# Redesigning an antibody against the ATP synthase epsilon chain

The binder covers two kinds of surface on the ATP synthase epsilon chain from Alkaliphilus: strands and loops that mix hydrophobic and charged side chains, and a helical stretch rich in arginine. Every structure and outcome here is a model's prediction, plausible but untested by experiment.

Target sequence: MASKFHLQVIAPDKILLDEEVEKVIVRSTSGDIAILHDHIPMVAPLSIGQMTIINDGNKREAAVASGFVHIDLEKTVIMADAAEWPEEIDVDRAKQAKARAEDRLKNNYEKMDRIRAEIALHKALNRINVVEKKK

Starting antibody Fv: VH: DVQLKQSGPGLVQPSQSLSITCTVSGFSLKLWAIHWVRQSPGKGLEWLGVIIPVMPNEYNAAFISRLTISKDNSKSQVFFKMNSLQANDTGIYYCGRVKHELTFLYWGQGTSVTVSS VL: DIQMTQTTSSLSASLGDRVTISCRASQDIDAELNWYQQKPDGTVKLLIYYTNLLQSGVPSRFSGSGSGTDYSLTISNLEQEDIATYFCQQALVLPTTFGGGTKLEIK

The predicted pose of the binder on its target:
């Protein structure tokens, strides 16, 4: 029986998950972090990427935008700007956001607008990838 | 089969309190925020506030002094209470849940409120 | 707060007409613009989200367009059931804000 810890994944409008789990993998600004019951306490910023949750031999994946993770002896809390299971992702919206971002990159020489468009593109691609990987 | 059903009185005297209950089904109130929106003649739709599962509620600044939103997770009920009603508070009051990103796909049927003199 | 303006508060049209309802934001809302229909009985439905994406179950005669601060809803081939008040909403930030509404009537 694999040891578990309490994981909360919180977005502005919902709690994505509030359970005992065996493992969570998230993308930090410094690379992926794997968290198990014996992980030392820490706080780390999150980047746009995939979150993987392993529990009872099952693997679930979600799209996570920016945020942070707080690892504590009693629980781990992920506070994300957006967090979505594949079945919650509106792929049509993500594809439109991708197309809009690509158009802005083609037609805009303003540095700050290009940076915003690249971030929007990465968010859209992450959502699309999470949906397509589930398939 | 997400549903939000509203109950509460439709006629309120000036300076009295309005209470509306939003009963939800098809999702867990422990996991999802519930928003409140009203429609008044001439002003259109106004966002009033939101009750959030683990974070403090947020309220529209214009209403924060007289609006309280609370809930009972075990009964799947959200409670809306607004004090000191005046004639310009007449309108239709809705509870709602987002699809995602402030997009309101799920609406209660509305509670028509009349504040008479 | 972001102000949403629908300058036309009431609009009359004939069955079969093409109708356009305008909405302006006080600042760039990055295509985060939704349209809602409120029927005379008070029921509210999402029609269009993210500027031009049609919600499931909404007739294809509804369409949306725009960018930046200027957005519109178009109803082609107007039908009797389209008698309603139409609201735009910026869905970018809290407090989320709505236009004042455009009441559509059939002549």
């Amino acid at each position: 029986m694999a040891s578990k810890f309490h994981l909360q994944v919180i977005a502005p409008d919902k709690i994505l998950l509030d359970e005992e789990v065996e493992k969570v993998i998230v993308r930090s600004t410094s690379g992926d972090i794997a968290i198990l019951h014996d992980h030392i306490p820490m706080v780390a910023p999150l980047s746009i990427g995939q979150m993987t949750i392993i529990n009872d031999g099952n693997k679930r994946e979600a799209a996570v935008a920016s945020g942070f993770v707080h690892i504590d002896l009693e629980k781990t809390v992920i506070m994300a700007d957006a967090a979505e299971w594949p079945e919650e992702i509106d792929v049509d919206r993500a594809k439109q956001a991708k197309a809009r971002a690509e158009d802005r990159l083609k037609n805009n020489y303003e540095k700050m607008d290009r940076i915003r468009a690249e971030i929007a593109l990465h968010k859209a691609l992450n959502r699309i990838n999470v949906v397509e990987k589930k398939k | 089969d997400v549903q939000l059903k509203q109950s509460g009185p439709g006629l309120v005297q000036p300076s009295q309190s309005l209470s509306i209950t939003c009963t939800v089904s098809g999702f867990s109130l422990k996991l999802w925020a519930i928003h409140w929106v009203r429609q008044s003649p001439g002003k259109g739709l106004e966002w009033l506030g939101v009750i959030i599962p683990v974070m403090p509620n947020e309220y529209n600044a214009a209403f924060i002094s007289r609006l309280t939103i609370s809930k009972d997770n075990s009964k799947s009920q959200v409670f809306f209470k607004m004090n000191s009603l005046q004639a310009n508070d007449t309108g239709i009051y809705y509870c709602g849940r987002v699809k995602h990103e402030l997009t309101f796909l799920y609406w209660g049927q509305g509670t028509s409120v009349t504040v008479s003199s | 707060d972001i102000q949403m303006t629908q300058t036309t508060s009431s609009l009359s049209a004939s069955l079969g007409d093409r109708v356009t309802i305008s909405c302006r934001a006080s600042q760039d809302i990055d295509a985060e613009l939704n349209w809602y229909q409120q029927k005379p009985d008070g029921t509210v439905k999402l029609l269009i989200y993210y500027t031009n994406l049609l919600q499931s179950g909404v007739p294809s005669r509804f369409s949306g367009s725009g960018s930046g601060t200027d957005y519109s809803l178009t109803i082609s081939n107007l039908e009797q059931e389209d008698i309603a008040t139409y609201f735009c909403q910026q869905a970018l930030v809290l407090p989320t804000t709505f236009g004042g509404g455009t009441k559509l009537e059939i002549k």

H: and L: mark the antibody's heavy and light chains, each numbered sequentially; residues without a prefix belong to the target.

## Round 1: H:Trp32

Q: H:Trp32, in CDR-H1, rests against Lys14. Would changing tryptophan 32 to tyrosine improve predicted binding?

A: No, it is a lateral move, and the starting design remains the running best. Tyrosine also rests against Lys14, so either aromatic ring seems adequate.

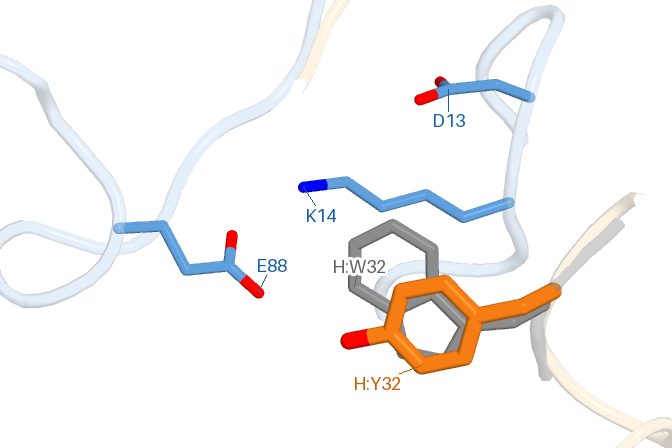
H: tryptophan 32 to tyrosine near Asp13, Lys14 and Glu88, with the old side chain gray, the new one orange and the target blue. Here and below, any dashes link polar atoms that lie close in one sampled model; the text counts only contacts that most of the models share.

## Round 2: L:Leu53

Q: L:Leu53, in CDR-L2, lies against Asp92, Arg93 and Gln96. Does changing leucine 53 to threonine destabilize the modelled complex?

A: Yes, greatly. Threonine hydrogen-bonds to Gln96 but gives up the packing, and H:Lys99 loses its salt bridge to Asp90. One polar bond apparently cannot replace leucine's fit against the helix.

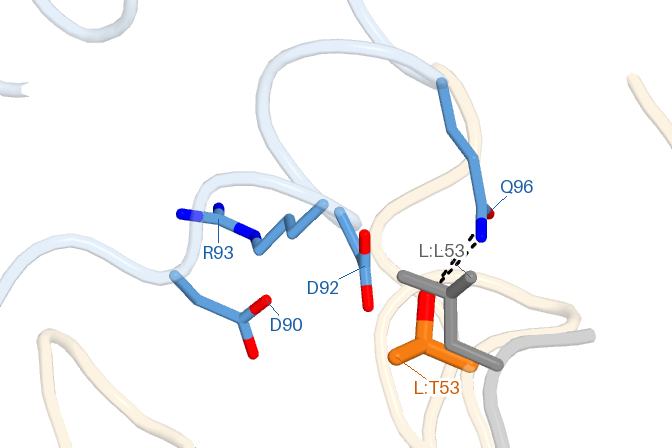
L: leucine 53 to threonine near Asp92, Arg93 and Gln96.

## Round 3: H:Lys30 and H:Glu101

Q: H:Lys30 grazes Ile15, while H:Glu101 forms salt bridges with Arg93 and Arg127. Does changing lysine 30 to arginine and glutamate 101 to lysine improve predicted binding?

A: Yes, and this becomes the running best. H:Arg30 forms a salt bridge with Asp18, while H:Lys101 only brushes Asp13 and Arg93. The new bridge may outweigh those lost, but neither change is tested alone.

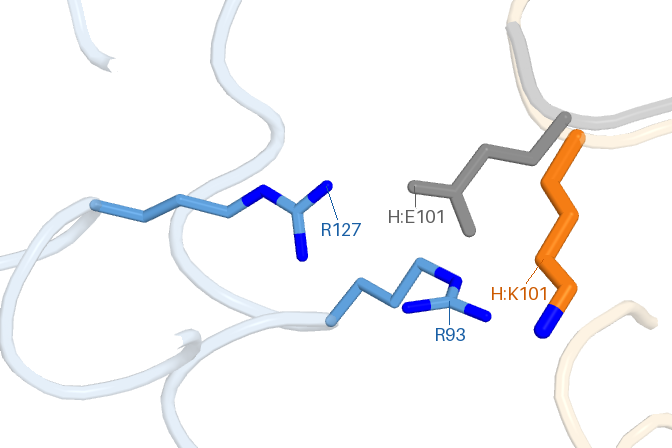
H: glutamate 101 to lysine near Arg93 and Arg127.

## Round 4: H:His100

Q: H:His100, in CDR-H3, hydrogen-bonds to Asp90. Is predicted binding tighter or looser after changing histidine 100 to glycine?

A: Neither, really, so histidine stays. Glycine only skims Asp13, H:His35 and H:Val98 lose their contacts with that residue, and H:Lys99 parts from Asp90. The contacts do not explain why this costs so little.

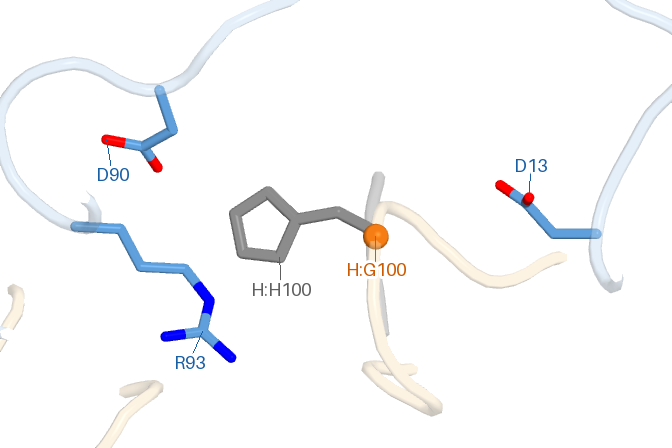
H: histidine 100 to glycine near Asp13, Asp90 and Arg93.

## Round 5: L:Asp28

Q: L:Asp28, in CDR-L1, has no lasting target contact. Would changing aspartate 28 to glutamate improve on the running best?

A: No, predicted binding is similar, and aspartate stays. The longer acid reaches Arg100, but a salt bridge at the interface's edge may add little, since water competes for both charges.

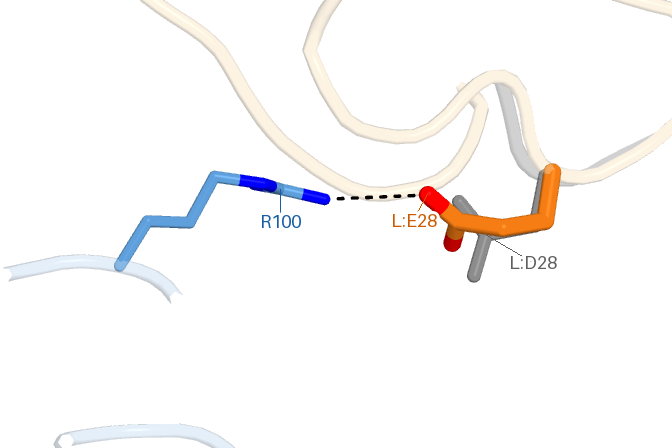
L: aspartate 28 to glutamate near Arg100.

## Round 6: H:Leu31, L:Glu32 and L:Tyr50

Q: H:Leu31 packs against Ile15 and hydrogen-bonds to it, backbone to backbone. L:Glu32 forms a salt bridge with Arg93, and L:Tyr50 covers Arg93, Gln96 and Ala97. Does changing leucine 31 to valine, glutamate 32 to aspartate and tyrosine 50 to glutamate destabilize the modelled complex?

A: Yes, severely. H:Val31 keeps only the backbone bond, L:Asp32 scarcely reaches Arg93, and H:Arg30 loses Asp18. L:Glu50 forms salt bridges with Arg93 and Arg100, and H:His100 meets Arg93, but these gains apparently cannot offset the combined losses.

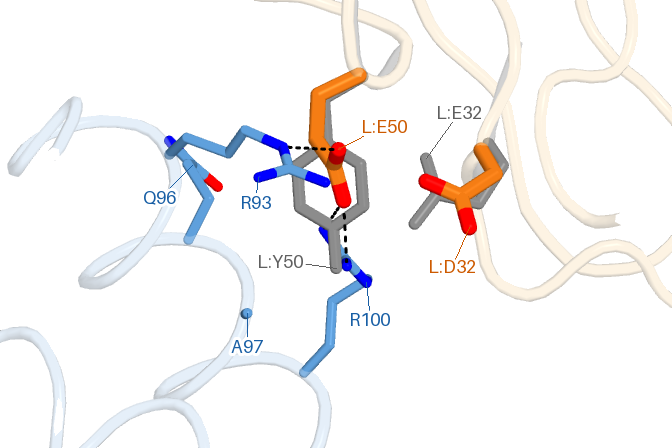
L: tyrosine 50 to glutamate and glutamate 32 to aspartate near Arg93, Gln96, Ala97 and Arg100.

## Round 7: L:Glu32 and L:Thr51

Q: L:Glu32 pairs with Arg93, while L:Thr51 makes no consistent contact. Does changing glutamate 32 to leucine and threonine 51 to serine improve predicted binding?

A: No, it makes it worse. Leucine hardly meets Arg93, and serine stays clear of the target. The missing salt bridge is the likelier cause, though serine could affect the loop's shape.

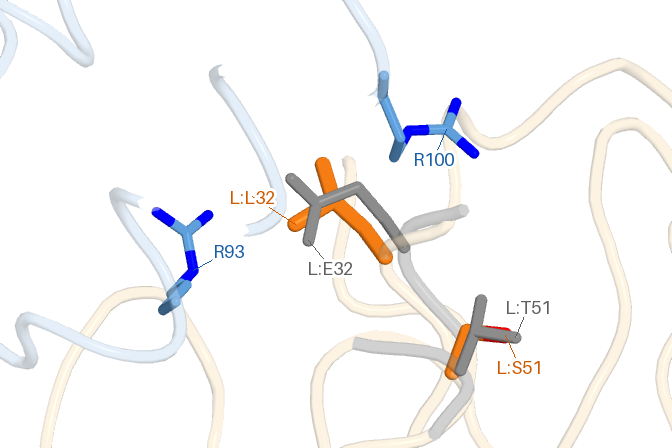
L: glutamate 32 to leucine and threonine 51 to serine near Arg93 and Arg100.

## Round 8: H:Val98 and L:Leu53

Q: H:Val98 touches Asp13, and L:Leu53 sits against Asp92, Arg93 and Gln96. Is predicted binding tighter or looser after changing valine 98 to alanine and leucine 53 to phenylalanine?

A: Much looser. The model finds no reliable placement for the antibody, so new contacts cannot be read. Phenylalanine may crowd the helix, but alanine could also contribute.

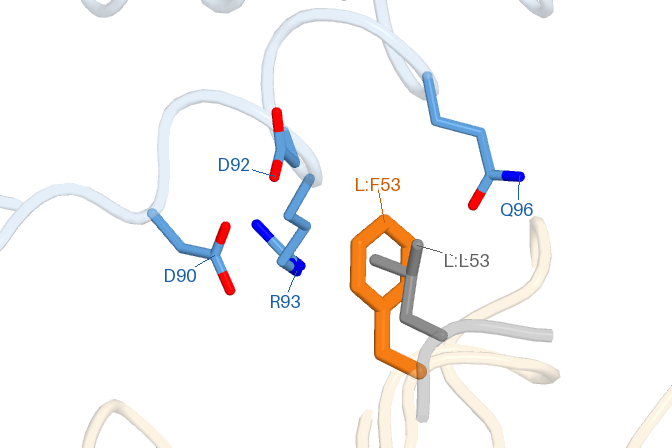
L: leucine 53 to phenylalanine near Asp92, Arg93 and Gln96.

## Round 9: L:Leu53

Q: L:Leu53 still holds that patch of helix. Would changing leucine 53 to tyrosine, alone, improve predicted binding?

A: No, it is a major setback, again without a trustworthy binding arrangement. Together with threonine and phenylalanine, this suggests a site that favors a medium-sized aliphatic side chain.

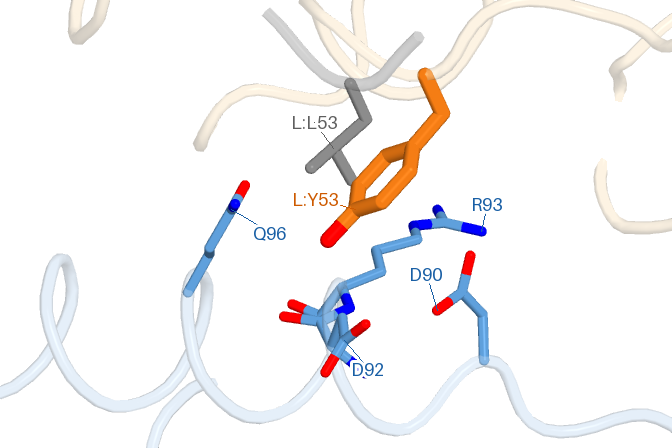
L: leucine 53 to tyrosine near Asp92, Arg93 and Gln96.

## Round 10: H:Lys99

Q: H:Lys99, in CDR-H3, forms a salt bridge with Asp90. Does changing lysine 99 to aspartate destabilize the modelled complex?

A: No, stability is about the same, and lysine stays. Aspartate makes no lasting contact, so this bridge appears dispensable.

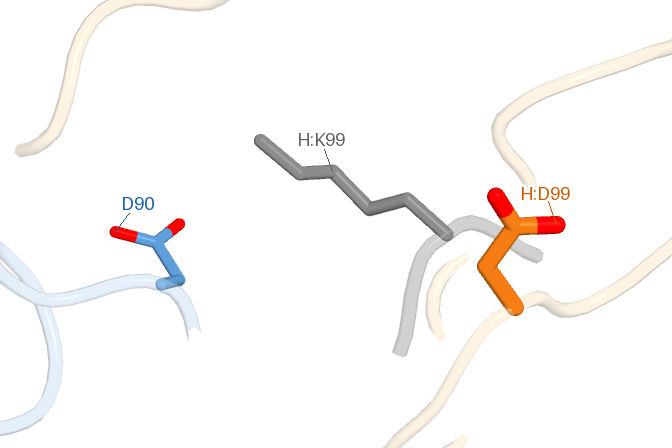
H: lysine 99 to aspartate near Asp90.

## Round 11: H:Ser28

Q: H:Ser28, in CDR-H1, has no regular contact with the target. Does changing serine 28 to lysine improve predicted binding?

A: Yes, giving a new running best. Lysine makes no regular contact either, and H:His35 loses its hydrogen bond to Asp13, so the contacts leave this gain unexplained.

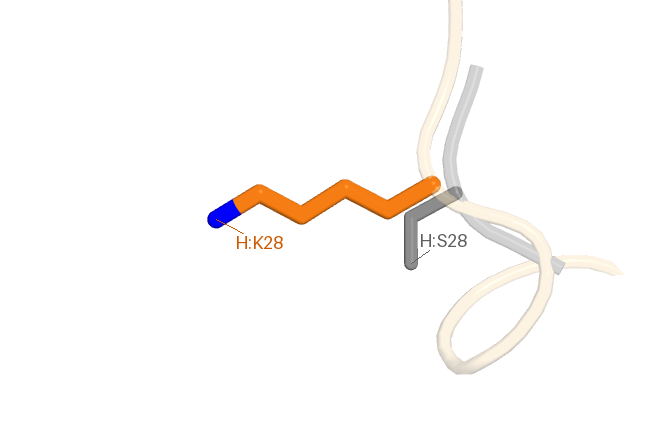
H: serine 28 to lysine, with no target residue close enough to draw.

## Round 12: H:Ile52, H:Met55 and L:Tyr49

Q: In CDR-H2, H:Ile52 grazes Pro12 and H:Met55 touches Met79. Framework residue L:Tyr49 packs against Asp90 and hydrogen-bonds to it. Is predicted binding tighter or looser after changing isoleucine 52 to serine, methionine 55 to phenylalanine and tyrosine 49 to arginine?

A: Tighter, and all three enter the running best. H:Ser52 still grazes Pro12, H:Phe55 spans Ile10, Pro12 and Met79, and L:Arg49 forms a salt bridge with Asp90. H:Pro53 gains contact with Lys14, while H:Val98 and H:Lys99 lose theirs. Broader hydrophobic packing and the new charge pair plausibly help, but their shares are unknown.

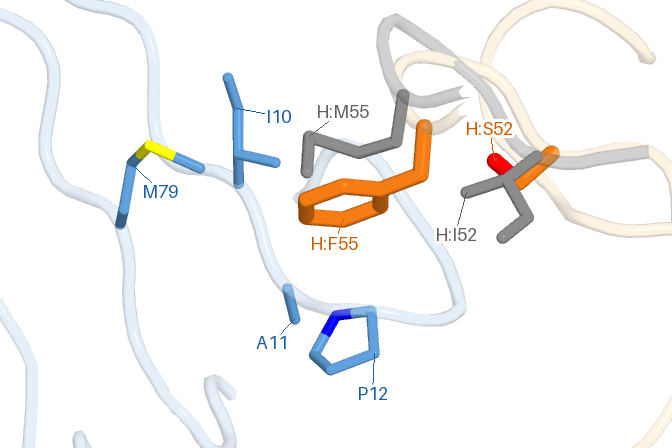
H: methionine 55 to phenylalanine and isoleucine 52 to serine near Ile10, Pro12 and Met79.

## Round 13: L:Glu32 and L:Arg49

Q: L:Glu32 pairs with Arg93, and L:Arg49 with Asp90. Would changing glutamate 32 to tyrosine and arginine 49 to lysine improve on the running best?

A: No, predicted binding falls sharply. Lysine keeps the Asp90 bridge, but tyrosine only brushes Arg93. Also lost are the contacts of H:Pro53 with Lys14, L:Asn52 with Gln96 and L:Leu53 with Asp92. Suspicion falls on the broken Arg93 bridge, although lysine may share the blame.

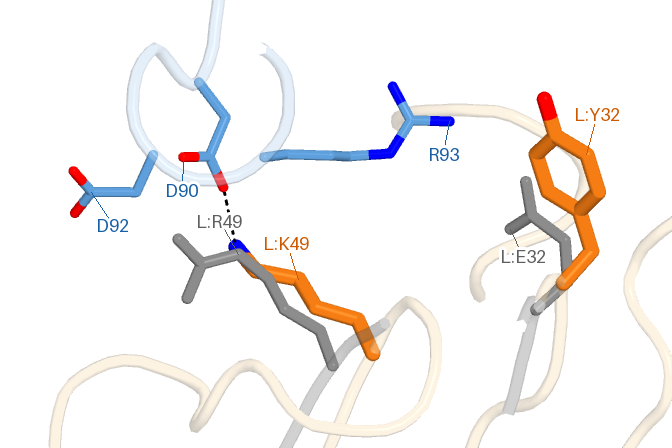
L: arginine 49 to lysine and glutamate 32 to tyrosine near Asp90, Asp92 and Arg93.

## Round 14: H:His100 and L:Asn52

Q: H:His100 now hydrogen-bonds to Glu84 and the Glu88 backbone and lies against Ile89 and Asp90. L:Asn52 hydrogen-bonds to Gln96. Does changing histidine 100 to tyrosine and asparagine 52 to leucine destabilize the modelled complex?

A: No, stability holds about level, and neither change is kept. Tyrosine retains the Glu88 bond and Asp90 contact, while leucine leans on Gln96. Both positions seem tolerant, unless their effects cancel.

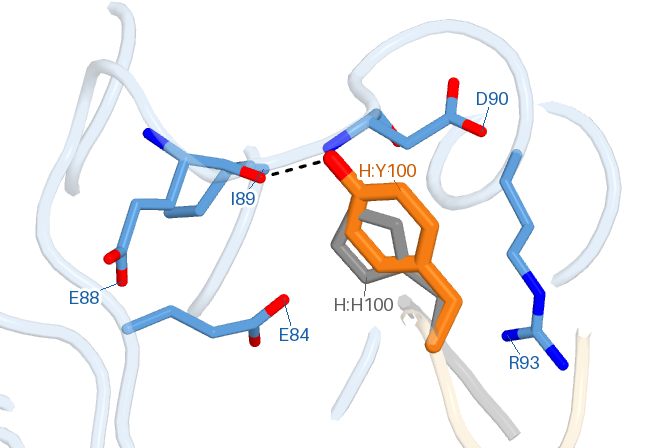
H: histidine 100 to tyrosine near Glu84, Glu88, Ile89 and Asp90.

## Round 15: L:Tyr50

Q: L:Tyr50, in CDR-L2, covers Arg93, Gln96 and Ala97. Does changing tyrosine 50 to lysine improve predicted binding?

A: No, it makes it far worse. The antibody sits differently, and lysine finds no stable contact. Losing the ring probably matters, since the glutamate variant in round 6 also fares badly, and nearby arginines may repel lysine.

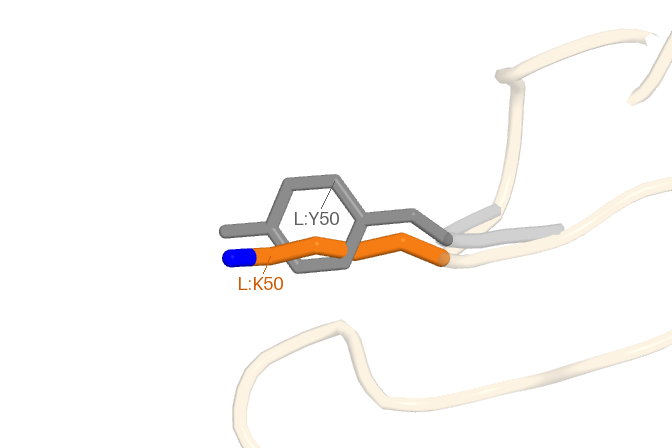
L: tyrosine 50 to lysine, with the old binder overlaid on the new pose and no target residue close enough to draw.

## Round 16: H:Phe55, H:Lys101 and L:Leu53

Q: H:Phe55 covers Ile10, Pro12 and Met79, H:Lys101 skims Arg93, and L:Leu53 meets Asp92, Arg93 and Gln96. Is predicted binding tighter or looser after changing phenylalanine 55 to serine, lysine 101 to tyrosine and leucine 53 to isoleucine?

A: Looser. Serine leaves the hydrophobic patch uncovered, while isoleucine preserves leucine's contacts. Tyrosine lies against Arg93 and Arg127, hydrogen-bonding to the latter, and H:His100 adds packing against Glu84. Losing phenylalanine is the likeliest cause, though it is not isolated.

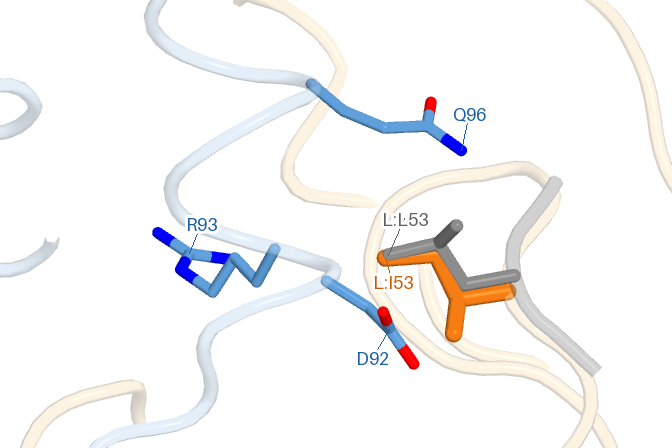
L: leucine 53 to isoleucine near Asp92, Arg93 and Gln96.

## The final design

The best design comes from round 12 and carries H:Lys28, H:Arg30, H:Ser52, H:Phe55, H:Lys101 and L:Arg49. It is predicted to bind far better than the start, with a confidently modelled interface.

Final sequences: VH: DVQLKQSGPGLVQPSQSLSITCTVSGFKLRLWAIHWVRQSPGKGLEWLGVISPVFPNEYNAAFISRLTISKDNSKSQVFFKMNSLQANDTGIYYCGRVKHKLTFLYWGQGTSVTVSS VL: DIQMTQTTSSLSASLGDRVTISCRASQDIDAELNWYQQKPDGTVKLLIRYTNLLQSGVPSRFSGSGSGTDYSLTISNLEQEDIATYFCQQALVLPTTFGGGTKLEIK

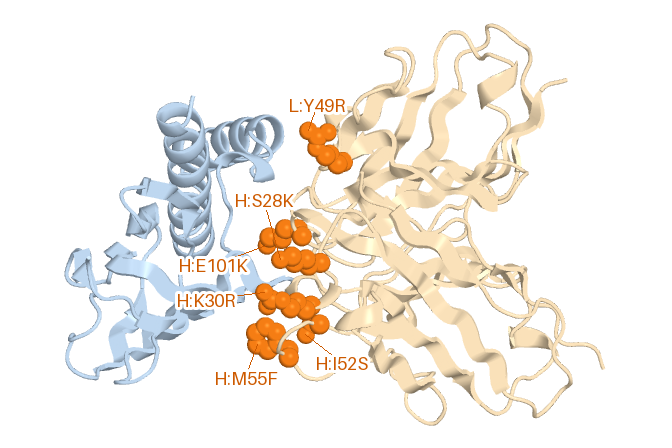
The final complex, with the target pale blue, the binder pale orange and side chains that differ from the start as orange spheres.

## What this target wants

On the helix, the predictions favor an aromatic ring at L:50 and a medium-sized aliphatic side chain at L:53, both against Arg93 and Gln96. They also favor glutamate at L:32 to pair with Arg93, though that evidence comes from combined changes.

On the strands and loops, the best model uses backbone hydrogen bonds from H:Leu31 and H:Ala33 to Ile15 and Asp13, an aromatic at H:32 against Lys14, and hydrophobic packing from H:Val54 and H:Phe55 around Ile10. Arginines at H:30 and L:49 meet Asp18 and Asp90, although neither is tested alone. Lysine at H:28 is favored for unclear reasons, while H:99 and H:100 appear tolerant.

The predictions argue against threonine or aromatic rings at L:53, charged replacements at L:50, and a small polar residue at H:55. An added salt bridge does not by itself ensure better predicted binding, especially when packing is lost to make it.